# Substitutions in a minibinder against a Pseudomonas DUF1652 protein

The target was a DUF1652 domain-containing protein from Pseudomonas, and the sequence used may represent a single domain of it.

Target sequence: MFLSALELRNIIESSFLPKRCQCTLSPDLSMTIKVYSDRKTDHLDLMVTGINAKHLNGCREINDLIAELRVDMQNKAEVQTLHPDRKAL

Starting minibinder, 88 residues: SDEEKLLELLEALREIYRLYESLKRSIYRQLRRVLRRLRRRRHHHHHHHHPEPSEDEEDLRELIDAANFVYNWYRDQERYFLSQIARL

The site comprised the target's N-terminal residues M1 to L3, a helical stretch from E7 to S15, the loop carrying L17 and P18, and a largely helical region from N57 to R70. The binder faced it with two helices. All structures and outcomes described here were computational predictions, and none was measured. Each round altered the baseline, meaning the best design up to that point.

## Round 1: S26Y and E62Y

With S26Y and E62Y, the design was far less likely to bind, by the model. Binder S26, in helix 1, had only grazed target E7, as E62 in helix 2 had grazed target M1. The variant could not be placed reliably on the target. Perhaps one tyrosine was too bulky for its position, but the contacts did not settle this.

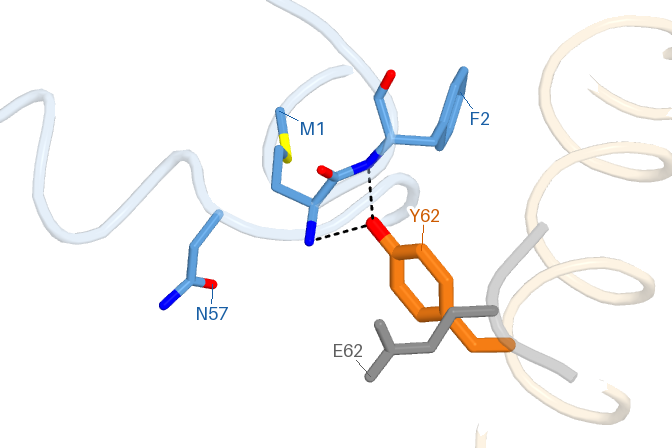
Binder substitution E62Y, with the old side chain in gray, the new one in orange and target M1, F2 and N57 in blue. Here and below, any dashes link polar atoms that lie close in one sampled model; the text follows the consensus of the predictions, so the two can differ.

## Round 2: F69L and Q77L

The calculation strongly disfavored F69L with Q77L. In helix 2, binder F69 had rested against target I11, C59, I62 and N63, while Q77 had contacted target S15 and hydrogen-bonded to R70. No dependable complex emerged afterwards. Leucine offers less surface than phenylalanine and lacks glutamine's hydrogen-bonding amide, so either substitution could have been responsible.

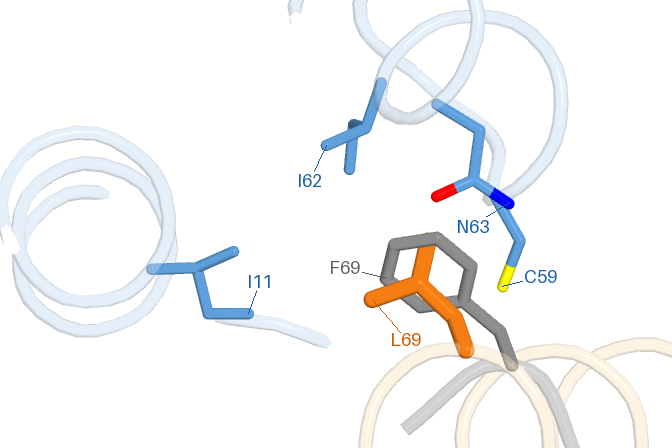
Binder substitution F69L beside target I11, C59, I62 and N63.

## Round 3: A12S

A12S was predicted to be helpful and was carried forward. The alanine, in helix 1, had packed against target L17, whereas serine lightly touched target L17, P18 and R39. Elsewhere, binder Q30 gained a hydrogen bond to the backbone of target F2, and binder L9 lost its packing with target P18. The benefit may therefore have come from a small shift in how the helix sat.

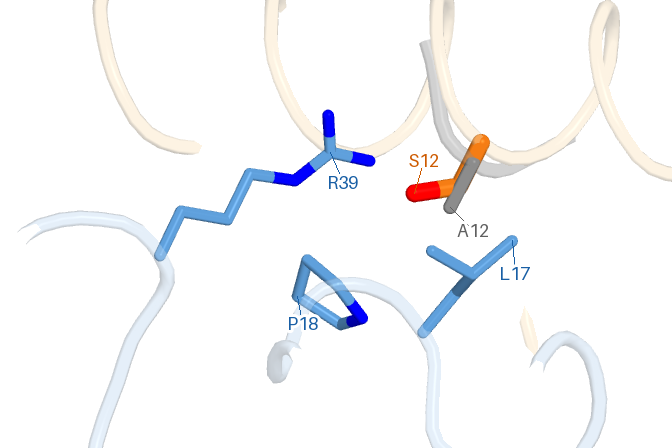
Binder substitution A12S near target L17, P18 and R39.

## Round 4: I16V, E62Q and A66Y

Together, I16V, E62Q and A66Y were superior by the score, and all entered the baseline. In helix 2, binder A66 had scarcely reached target C59, but tyrosine lay against target F2, L3 and C59. Binder position 62 still packed against target F2, and position 16 still brushed target S14 and L17. The salt bridge between binder E15 and target R39 was lost. Added hydrophobic packing at position 66 was a plausible source of the gain, although A66Y was never tested alone.

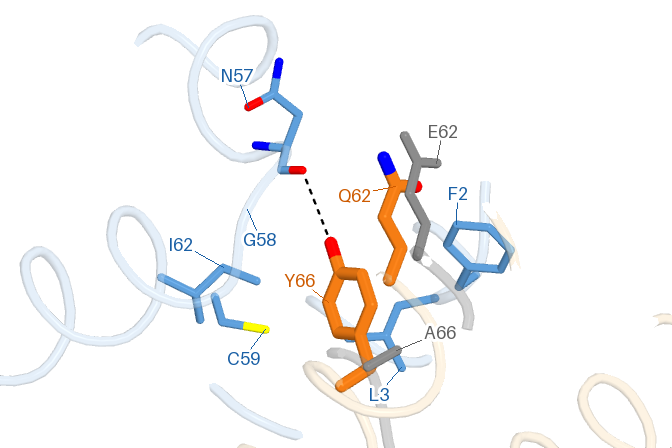
Binder substitutions A66Y and E62Q with target F2, L3, N57, G58, C59 and I62.

## Round 5: D59T and W73Q

The pairing of D59T and W73Q was predicted to be very harmful. Along helix 2, binder D59 had packed against target F2, and W73 had covered target I11 and S14 while hydrogen-bonding to S15. The model found no convincing arrangement for the variant. Losing the broad indole ring seemed the likelier cause, though D59T may have contributed.

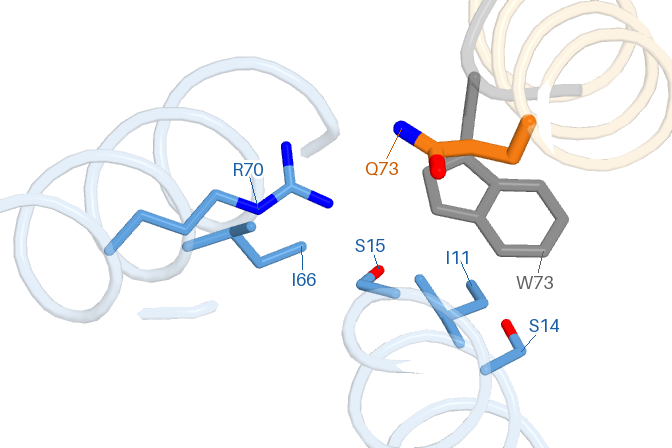
Binder substitution W73Q facing target I11, S14, S15, I66 and R70.

## Round 6: E15I and H45P

By the model, E15I with H45P made the design more likely to bind, and both were kept. Binder E15, in helix 1, had made only glancing contact with target L17, whereas isoleucine packed against it. Binder position 45 lay in a loop and had no lasting target contact as either residue. Matching a nonpolar side chain to the target's leucine probably helped, but an effect of proline on the loop could not be excluded.

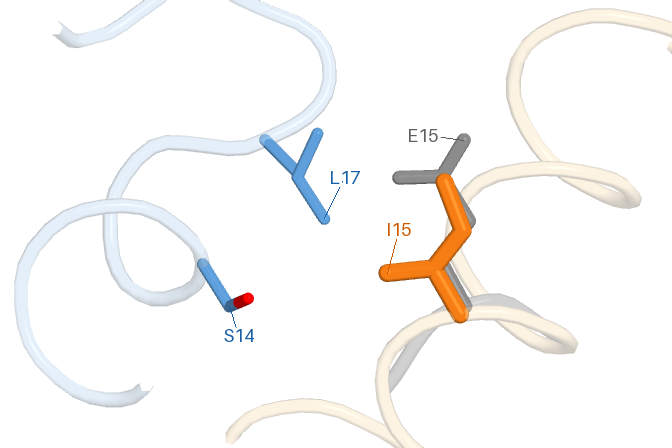
Binder substitution E15I next to target S14 and L17.

## Round 7: L23N

On its own, L23N was far inferior by the score. The leucine, in helix 1, had packed against target E7 and I11, while asparagine only skimmed these and L3. Binder Q30, D59 and Q62 also lost their packing with target F2. A polar amide apparently made a poor partner for I11, and the disturbance seemed to spread to the target's N-terminus.

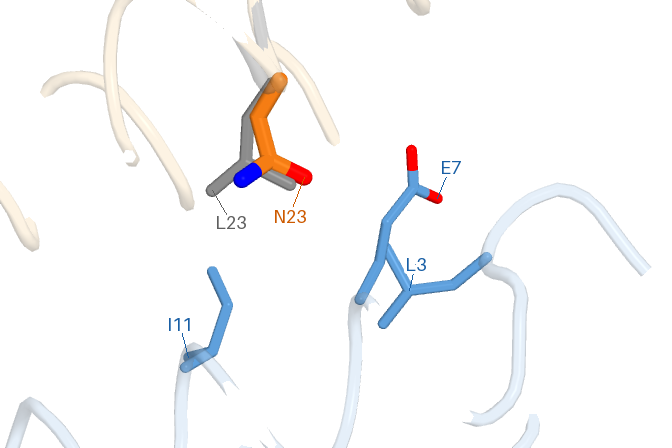
Binder substitution L23N near target L3, E7 and I11.

## Round 8: L23F and F81L

L23F combined with F81L was disfavored by the calculation. Binder F23 retained the packing with target E7 and I11. In helix 2, however, F81 had rested on target L17, and leucine merely grazed L17 and P18. Packing also disappeared between binder L19 and target I11, and between binder Y66 and target G58. Crowding by the new ring or the shorter reach of L81 could have explained the decline.

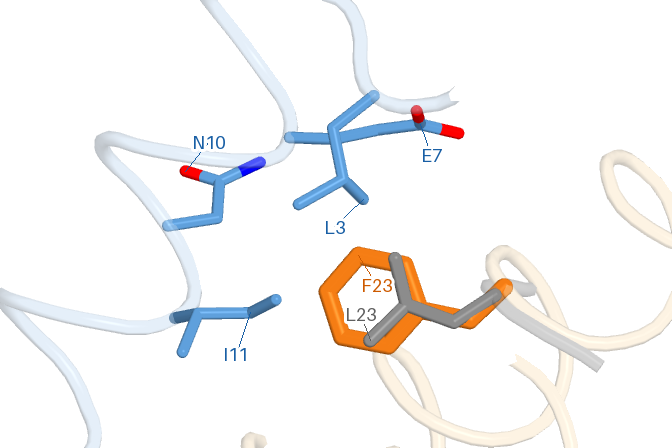
Binder substitution L23F among target L3, E7, N10 and I11.

## Round 9: S12D, Q30M and Y80Q

The design carrying S12D, Q30M and Y80Q was much less likely to bind, by the model. Binder D12 packed against target L17, as serine by then did, and added P18 packing and a salt bridge to target R39. Binder M30 stayed against target F2 but could not supply glutamine's hydrogen bond to its backbone. Binder position 80 traded a faint contact with target L17 for one with R70.

Binder I15 and Y66 also lost their packing with target L17 and G58, respectively, and binder S26 lost a hydrogen bond to target E7. These losses appeared to outweigh the new salt bridge, though no single substitution could be blamed.

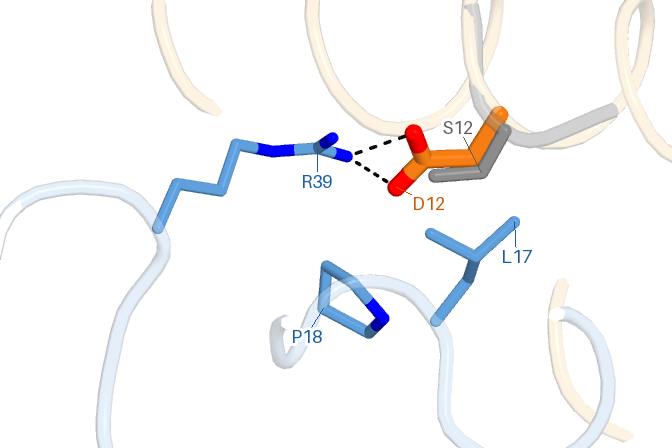
Binder substitution S12D with target L17, P18 and R39.

## Round 10: W73Y

W73Y was predicted to be strongly harmful. Tyrosine kept tryptophan's packing with target I11 and hydrogen bond to S15, exchanged S14 packing for S15 and I66, and hydrogen-bonded to the backbone of I11 and S15. Binder Y74 gained a hydrogen bond to target S14. However, binder L19 and F69 no longer packed against target I11, and binder Q77 lost its bond to target R70. Tryptophan's shape seemed to support the surrounding interface in a way that extra hydrogen bonds could not replace.

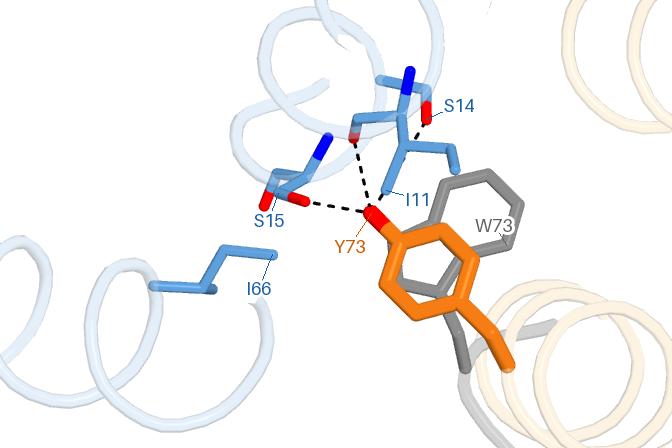
Binder substitution W73Y against target I11, S14, S15 and I66.

## Round 11: L9R, D59Y and F69W

By the score, the combination of L9R, D59Y and F69W was inferior. Binder R9 just reached target P18, where leucine had made no steady contact, and binder Y59 preserved the packing with target F2. W69 met the same target residues as phenylalanine. Yet binder Q77 lost hydrogen bonds to target R70 and the S14 backbone, and binder Y66 lost its packing with target G58. The larger ring may have displaced helix 2, although its effect was not isolated.

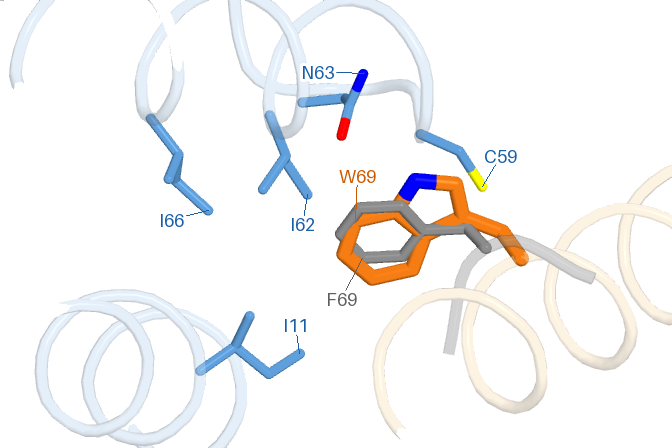
Binder substitution F69W beside target I11, C59, I62, N63 and I66.

## Round 12: E8D

E8D was predicted to be harmless but offered no clear gain, so the baseline kept E8. Near the start of helix 1, the glutamate had packed against target P18. Aspartate instead lay against target R39 and formed a salt bridge with it, suggesting an exchange of interactions of similar worth.

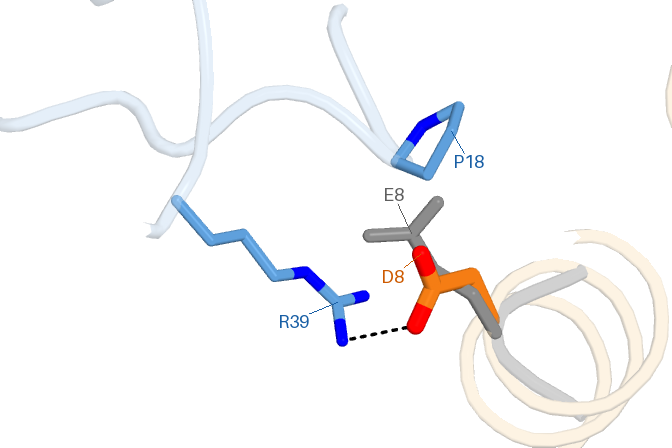
Binder substitution E8D near target P18 and R39.

## Round 13: L23N and F69M

L23N with F69M was heavily disfavored by the calculation. Binder L23 had contacted target E7 and I11, and F69 had contacted target I11, C59, I62 and N63. The variant's position on the target was too uncertain to assign contacts. Because L23N had already been very harmful alone, the round revealed little about methionine.

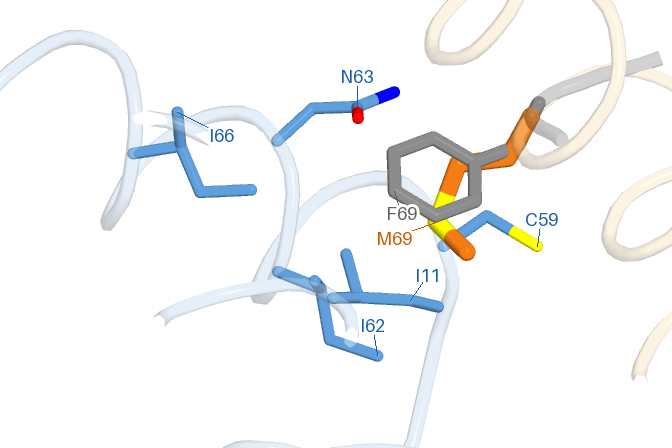
Binder substitution F69M with target I11, C59, I62, N63 and I66.

## Round 14: V16I and L19Q

V16I and L19Q gave a design far inferior by the score. The restored isoleucine at binder position 16 touched target S14 and L17 lightly, as valine had. Binder L19, also in helix 1, had packed against target N10 and I11, but glutamine retained only N10. Lost hydrophobic cover for I11 was the more plausible explanation, though the substitutions were not separated.

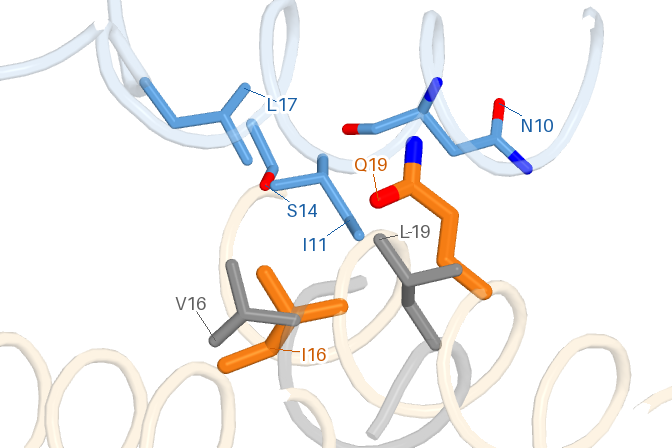
Binder substitutions L19Q and V16I alongside target N10, I11, S14 and L17.

## Round 15: Y66L

With Y66L, the design was about as likely to bind as before, by the model, and tyrosine was retained. Leucine kept the packing with target F2, L3 and C59 but not G58, and binder F69 lost its packing with target I11. A sizeable hydrophobic side chain appeared sufficient here, without a ring or hydroxyl group.

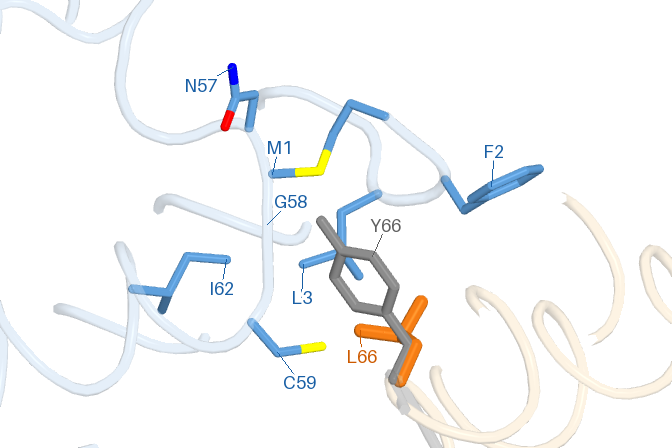
Binder substitution Y66L among target residues including F2, L3, G58 and C59.

## Round 16: E8M, L9F and Y80V

The calculation neither favored nor disfavored E8M, L9F and Y80V together, and they were not adopted. Binder M8 packed against target P18 as glutamate had, and F9 joined it, where leucine had lacked a steady contact. Binder V80 gave up tyrosine's marginal contact with target L17. Extra nonpolar surface around P18 seemed to add little, unless opposing effects cancelled.

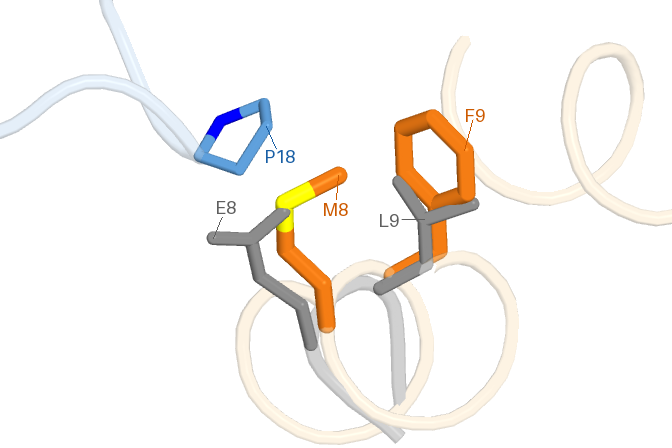
Binder substitutions E8M and L9F around target P18.

## The design with A12S, E15I, I16V, H45P, E62Q and A66Y

The best design was the baseline established in round 6. It was far superior to the starting design by the score, and its interface was predicted with confidence.

Final sequence: SDEEKLLELLESLRIVYRLYESLKRSIYRQLRRVLRRLRRRRHHPHHHHHPEPSEDEEDLRQLIDYANFVYNWYRDQERYFLSQIARL

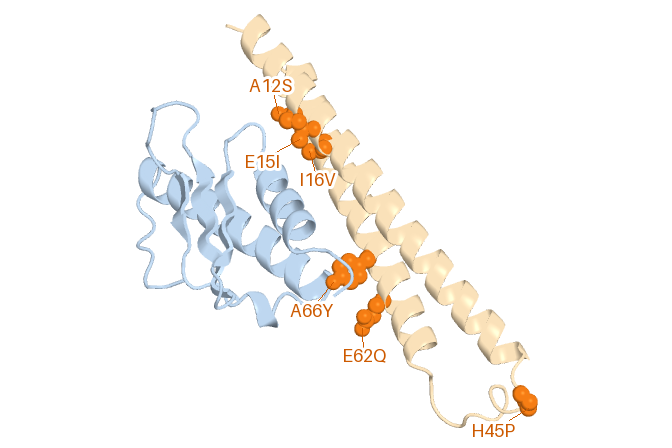
The final complex, with the target in pale blue, the binder in pale orange and side chains that differ from the start as orange spheres.

Overall, the predictions favored a hydrophobic center around target I11, built from binder L19, L23, F69 and W73. Single substitutions supported leucine over asparagine at position 23 and tryptophan over tyrosine at position 73. The evidence for L19 and F69 came only from combined substitutions.

On the flanks, the favored designs placed tyrosine or leucine at binder position 66 against target F2, L3 and C59, and nonpolar I15 and F81 against target L17, with a small serine at binder position 12. Binder D59, Q62 and L63 also surrounded target F2. Polar side chains supplied hydrogen bonds from binder S26 to target E7, from binder Q30 to the target F2 backbone, and from binder Q77 to target R70 and the S14 backbone. Binder position 8 tolerated change.

The predictions argued against making the central side chains polar, resizing the central aromatic rings, or accepting new salt bridges and hydrogen bonds at the expense of packing around target I11 and L17.